Review of a minibinder against a DUF2384 domain-containing protein

The target was a DUF2384 domain-containing protein from the Terrabacteria group.

Target sequence: MEARSGLRSGLRSGLEMTPRRAIETLEGGLGLGGAELAGALGASVRTVERWRTGQTYPQHESRERLADLVAVEHRLGETFANSEAGRAWLRSGNPYLGGLTPVEVLRAGRPDRVETALEAIDSGVFV

Starting binder sequence: SPFSPVDDPEFRELMRKLFKSAKDPDPESFIKLKEEILEKFGSKMSDDELKQLIFHFSALGNKMKKRLAQ

Backbone model:
Amino acid sequence: MEARSGLRSGLRSGLEMTPRRAIETLEGGLGLGGAELAGALGASVRTVERWRTGQTYPQHESRERLADLVAVEHRLGETFANSEAGRAWLRSGNPYLGGLTPVEVLRAGRPDRVETALEAIDSGVFV
Amino acid sequence: SPFSPVDDPEFRELMRKLFKSAKDPDPESFIKLKEEILEKFGSKMSDDELKQLIFHFSALGNKMKKRLAQ
Repeated sequence: MEARSGLRSGLRSGLEMTPRRAIETLEGGLGLGGAELAGALGASVRTVERWRTGQTYPQHESRERLADLVAVEHRLGETFANSEAGRAWLRSGNPYLGGLTPVEVLRAGRPDRVETALEAIDSGVFV
Repeated sequence: SPFSPVDDPEFRELMRKLFKSAKDPDPESFIKLKEEILEKFGSKMSDDELKQLIFHFSALGNKMKKRLAQ
């Protein structure tokens, strides 16, 4: 059940994930539209579609960004009881993030900040 | 500003107790602590801070539910 994409695997079930599967996971789990996801990946909408269909394969940097976002999706699912709650949190202004929503922070290329915010919630730290 | 709940030592201590009541699960304490936090600090919070507090309550409740199932 390993993804064969060469995506950087954390310790995701199945260990590795294809670009198509990663993209679908992010769309469903984070509730991102095409432009939002492309922005978070630092790519155009067309480039992301080429990865999804297998017309091209993401370079190392793009695979790292995919893996980082997949880790955020996984952490979101661990933190909240259901995907609806997690997606609502992703779109709510957050004082810890300077008033930005987590989606805005993802689009700015800072999934590390979003993951830290989730870790704080899970540890009972209100920052 | 006159108040920030993030900086209040009493708020931080109540949140710490709330986390403990979720982790070493004690549902009665968990409910009482949520009520106390809202009573003491809820009206002093901005809308964004209150939303985040509710997300924290929900996430910690989820943690407690998982612990009770173990």

Nothing was measured experimentally: all structures and binding effects below are computational predictions.

1. The starting binder was the first baseline, meaning the best design so far. A59->D replaced an alanine in its third helix that rested against target T79. Following this swap, predicted binding to the target was reduced, and A59 stayed. The candidate had no reliable bound pose, so its contacts were unknown. A larger, charged side chain probably fitted poorly where a methyl group had sufficed.

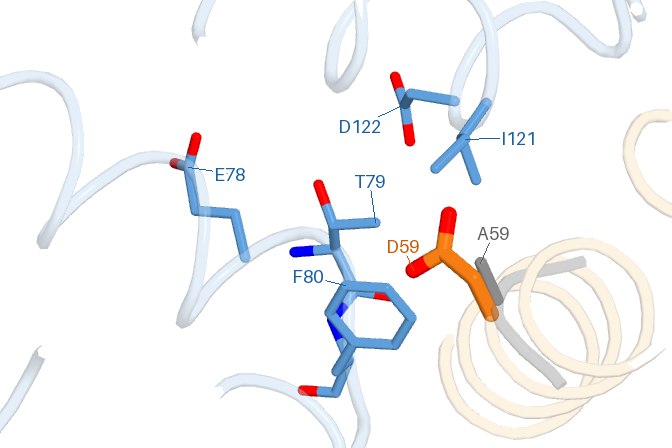
Binder A59->D superimposed on the baseline's pose, with the old side chain in gray, the new one in orange and target E78, T79, F80, I121 and D122 in blue. Only one of the repeated predictions is pictured each time, with dashes for its possible hydrogen bonds; the text goes by what most predictions agree on, which may be fewer bonds.

2. K66->R changed a lysine late in binder helix 3 that hydrogen-bonded to the backbone of target E78. When it was introduced, the prediction showed tighter binding, and this candidate became the baseline. R66 bonded to the same backbone, so the contacts alone did not explain the gain. Arginine's broad guanidinium group may have offered better hydrogen-bond geometry.

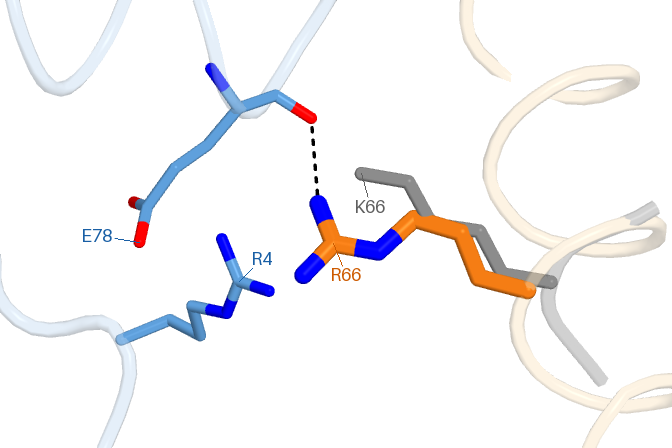
Binder K66->R beside target R4 and E78.

3. R66->Q put a neutral amide in place of the arginine that reached the backbone of target E78. Predicted affinity for this candidate went down sharply, and R66 was retained. No dependable complex emerged. Glutamine can also donate hydrogen bonds, which suggested that the position needed the length or positive charge shared by lysine and arginine.

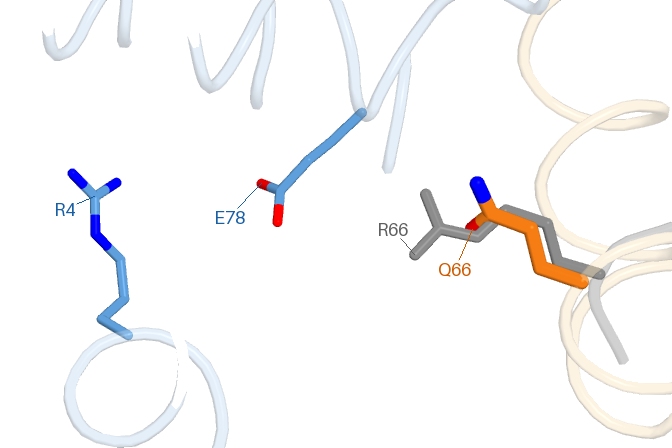
Binder R66->Q with target R4 and E78.

4. F11->Y added a hydroxyl to a ring in binder helix 1 that lay against target F126. The swap likely disfavored complex formation and was dropped. The binder's placement became uncertain. One possible cause was the cost of burying a polar group without a hydrogen-bond partner.

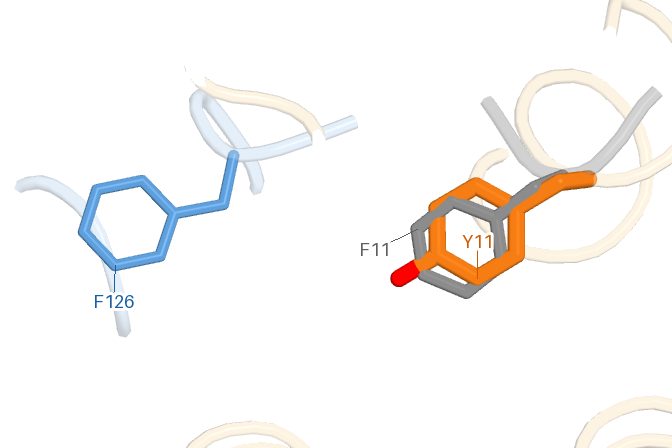
Binder F11->Y next to target F126.

5. F19->R replaced another helix 1 phenylalanine, which covered target S123 and G124. Following the swap, computed binding was greatly reduced, so the baseline stood. There was no trustworthy pose to inspect. A flexible, charged chain was probably a poor substitute for a flat ring lying over these small residues.

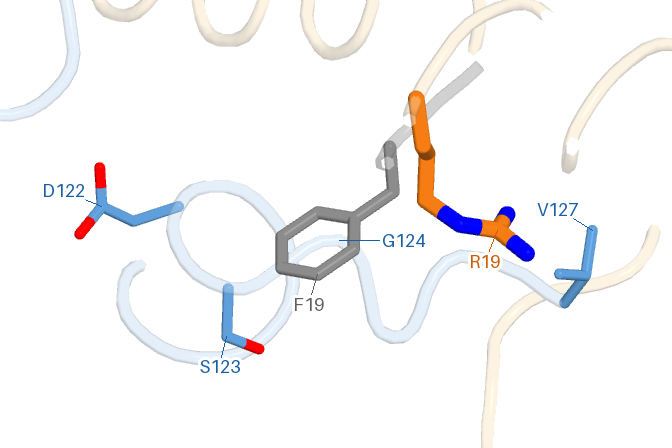
Binder F19->R near target D122, S123, G124 and V127.

6. F55->N altered a helix 3 residue nestled among target F80, A88, W89 and S92. With asparagine introduced, modelled binding was far looser, and F55 remained. The candidate did not settle into a credible complex. A small polar amide presumably could not fill this largely hydrophobic pocket.

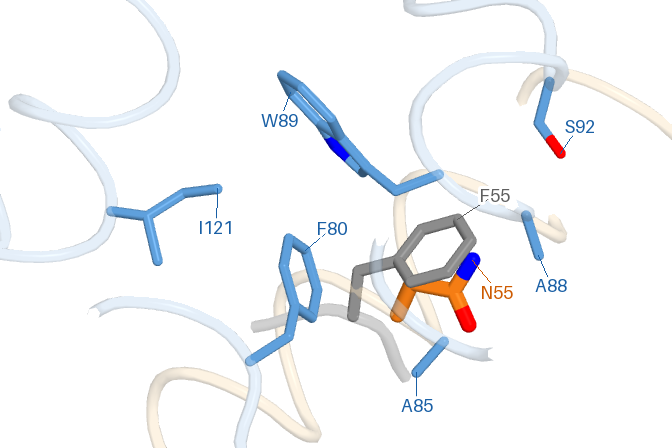
Binder F55->N among target F80, A85, A88, W89, S92 and I121.

7. D48->P changed an aspartate near the start of binder helix 3. It had touched target G93 and P95 in the starting design but held no consistent contact in the current baseline. Predicted affinity went up substantially, and the swap was carried forward. Binder P48 sat against target P95. The nonpolar ring probably suited that neighbor better than a carboxylate did, and proline may also have steadied the first turn of the helix.

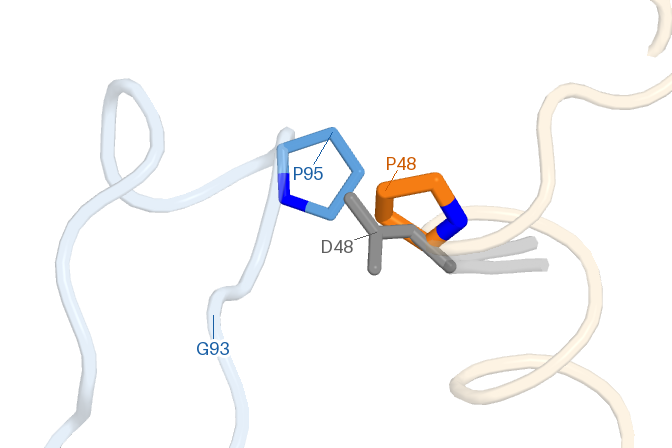
Binder D48->P beside target G93 and P95.

8. S58->L replaced a helix 3 serine that had no lasting contact with the target. The swap likely favored complex formation and joined the baseline. L58 made no persistent contact either, leaving the gain unexplained by the interface. Leucine's stronger preference for helices may have stabilized the binder itself.

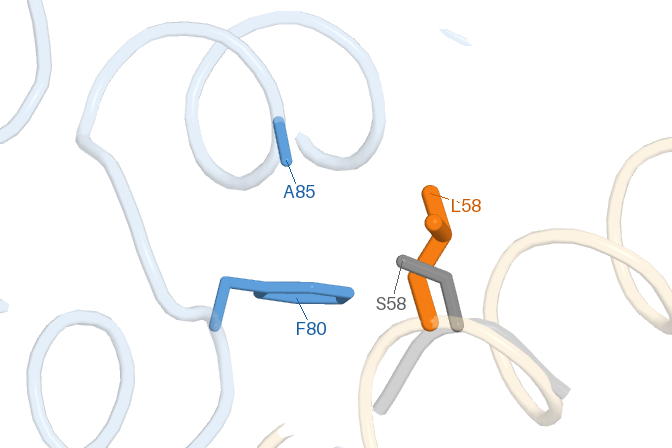
Binder S58->L with target F80 and A85.

9. F55->L put an aliphatic side chain in place of the binder ring held by target F80, A88, W89 and S92. Following this change, predicted binding was much reduced, and the swap was discarded. The new contacts could not be assigned with confidence. Taken with the asparagine result, this suggested that hydrophobicity alone was insufficient and that the pocket preferred phenylalanine's size and flat shape.

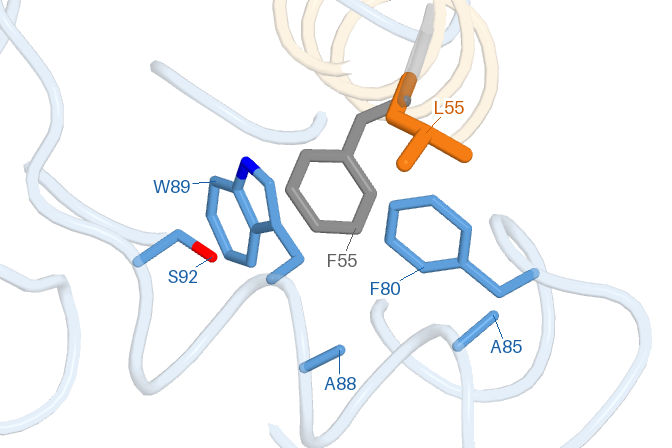
Binder F55->L overlaid on the baseline's pose, with target F80, A85, A88, W89 and S92.

10. L60->Q exchanged a helix 3 leucine touching target G124 for a polar residue of similar size. Introducing it gave far looser binding in the prediction, so L60 was kept. The bound arrangement was unresolved. Leucine may have supported both the contact with the target loop and the packing of the binder's own helices.

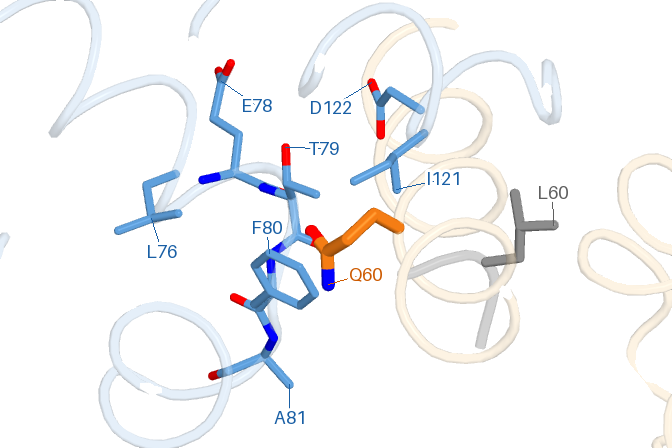
Binder L60->Q placed on the baseline's pose, with target L76, E78, T79, F80, A81, I121 and D122.

11. F19->Y added a hydroxyl to the binder ring over target S123 and G124. Predicted affinity for this candidate stayed about the same, and the baseline kept F19. Y19 still met target S123, though no longer G124. Set against the arginine result, this implied that an aromatic ring suited the site and that a hydroxyl could be accommodated.

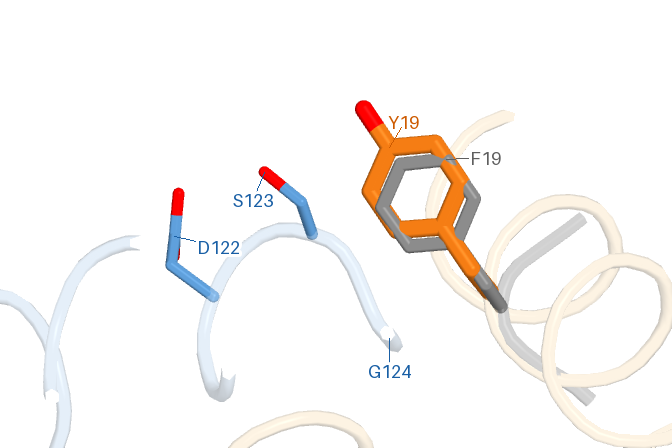
Binder F19->Y near target D122, S123 and G124.

12. L53->A shortened a helix 3 leucine that pressed against target F126. The swap was predicted to strongly disfavor complex formation and was not adopted. No convincing pose was found. Trimming the side chain probably left a gap in the hydrophobic cluster around the target's ring.

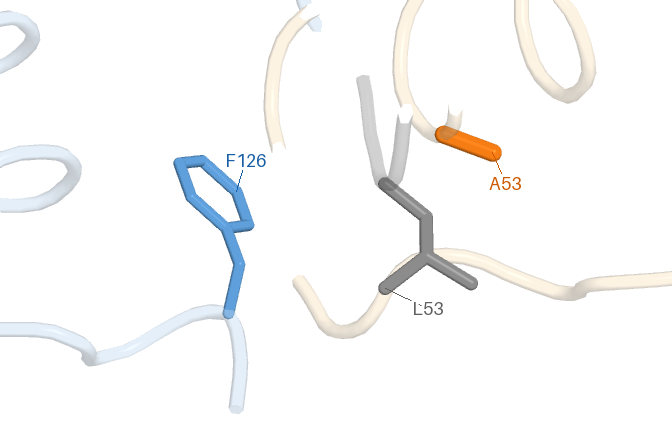
Binder L53->A next to target F126.

13. H56->K replaced a helix 3 histidine that contacted target I121 and F126 and hydrogen-bonded to the backbone of V125. Following the swap, modelled binding was severely reduced, and H56 stayed. The candidate could not be positioned reliably. Histidine likely combined flat packing with a well-placed polar group in a way that flexible, charged lysine could not.

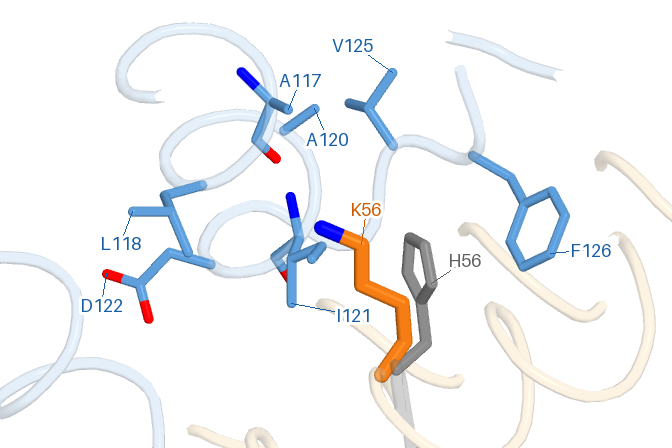
Binder H56->K superimposed on the baseline's pose, with target residues including I121, D122, V125 and F126.

14. K51->S changed a helix 3 lysine that only grazed target S92. With serine introduced, predicted binding was much looser, so K51 remained. The pose became uncertain, and so faint a contact did not account for so large a loss. Lysine may have contributed through helix stability or overall charge.

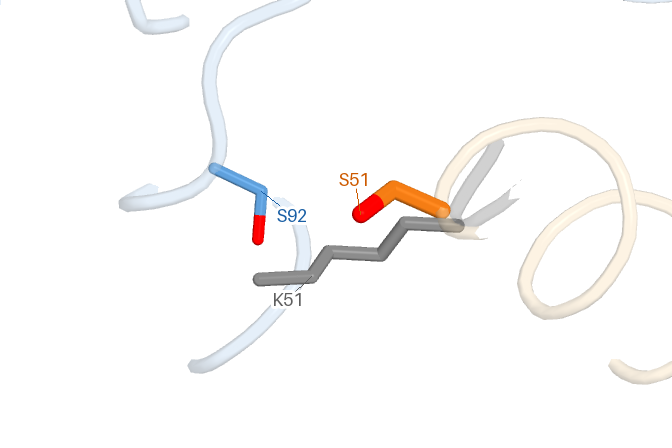
Binder K51->S beside target S92.

15. K63->D reversed the charge of a helix 3 lysine that lay against target D122 and formed a salt bridge with it. Predicted affinity went down steeply, and the baseline was unchanged. No well-defined complex resulted. Repulsion between the new aspartate and target D122 was a plausible cause.

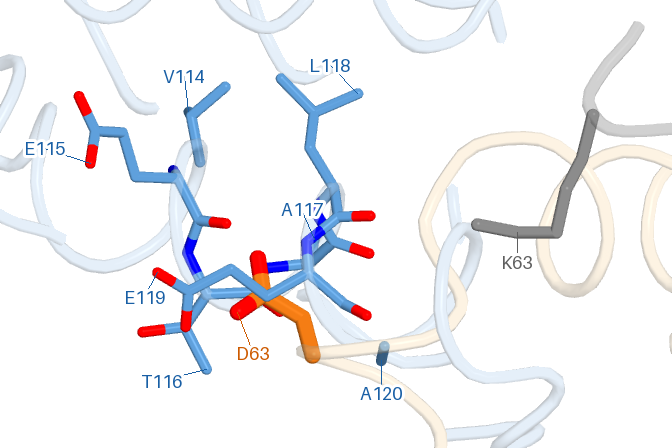
Binder K63->D overlaid on the baseline's pose, with target residues V114 through A120.

16. M15->Y replaced a helix 1 methionine that, in this baseline, only brushed target G124 and F126. The swap likely favored complex formation, and the candidate became the baseline. Y15 packed against target G124, V125 and F126. Elsewhere, binder F19 gained contact with target D122, while binder K63 lost its salt bridge to that residue. Fuller coverage of the target loop apparently outweighed the lost ion pair.

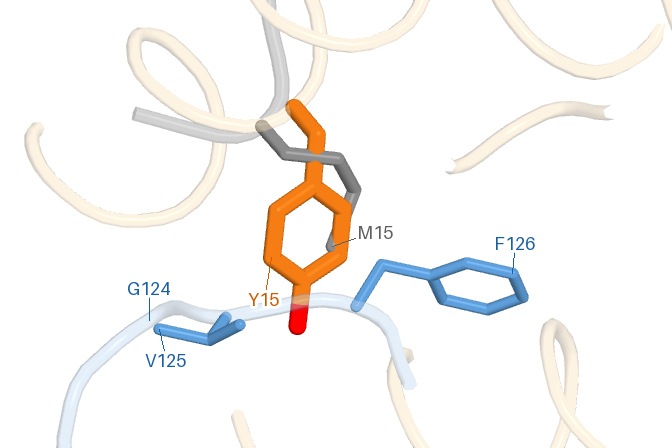
Binder M15->Y with target G124, V125 and F126.

17. Y15->F removed the hydroxyl from the binder ring spanning target G124, V125 and F126. Following this swap, computed binding was essentially unaltered, and Y15 was retained. F15 kept target G124 and F126 but not V125, and binder F19 lost its contact with target D122. The advantage over methionine therefore probably came mostly from the aromatic ring.

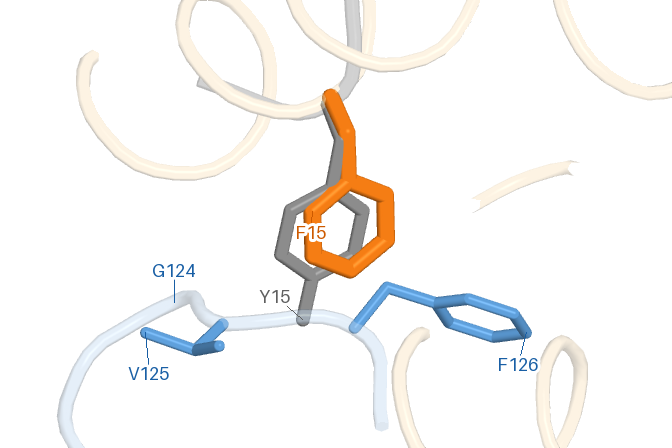
Binder Y15->F with target G124, V125 and F126.

18. V6->L enlarged a valine in the binder's N-terminal loop that touched target Y96, F126 and V127. When it was introduced, predicted binding held roughly steady, so V6 stayed. L6 reached target Y96 and F126 but not V127. Binder Q52 picked up a contact with target Y96, and binder H56 a hydrogen bond to the backbone of target V127. These gains and losses may have offset one another.

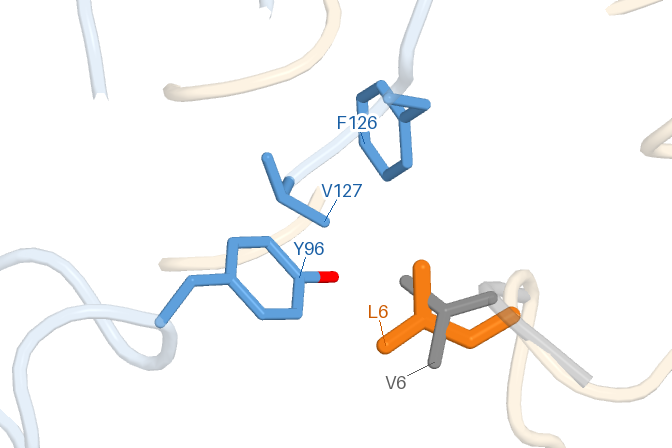
Binder V6->L among target Y96, F126 and V127.

The best design overall was candidate 16, carrying M15->Y/D48->P/S58->L/K66->R. It was predicted to bind far better than the starting binder, and its interface was modelled with confidence.

Final binder sequence: SPFSPVDDPEFRELYRKLFKSAKDPDPESFIKLKEEILEKFGSKMSDPELKQLIFHFLALGNKMKRRLAQ

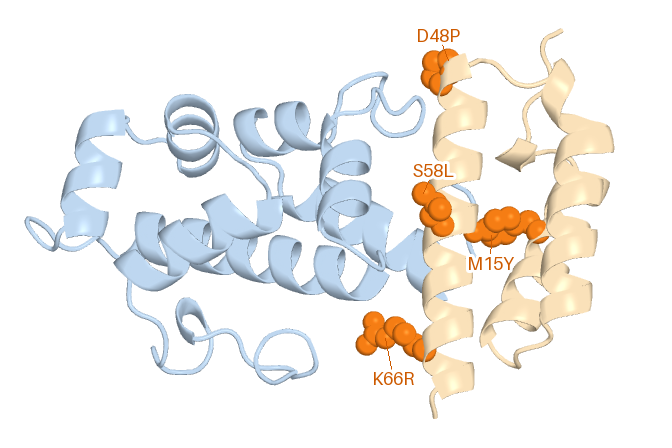
The whole final complex, with the target in pale blue, the binder in pale orange and the side chains that differ from the start as orange spheres.

The predictions favored a binder that surrounded target F126 with largely nonpolar side chains, supplied here by P5, V6, F11, Y15, M45, L53 and H56. Among the residues compared, they preferred phenylalanine at binder position 11, leucine at 53 and histidine at 56, along with leucine at nearby 60. Either phenylalanine or tyrosine served at 15 and 19, and either valine or leucine at 6. A second anchor was binder F55, whose ring occupied the pocket formed by target F80, A88, W89 and S92.

Around these anchors, the predictions favored proline at binder position 48 against target P95, a small alanine at 59, lysine at 63 near target D122 and arginine at 66 reaching the backbone of target E78. Binder K51 and L58 were preferred despite making little or no direct contact. Binder Q52 hydrogen-bonded to target W89 and N94, and binder N62 to the backbone of target E78 and T79, although neither was varied. The binder changes to avoid, as predicted, were smaller side chains at 51, 53, 55 or 66, added polarity at 11 or 60, a long cationic chain in place of the ring at 19 or 56, and negative charge at 59 or 63.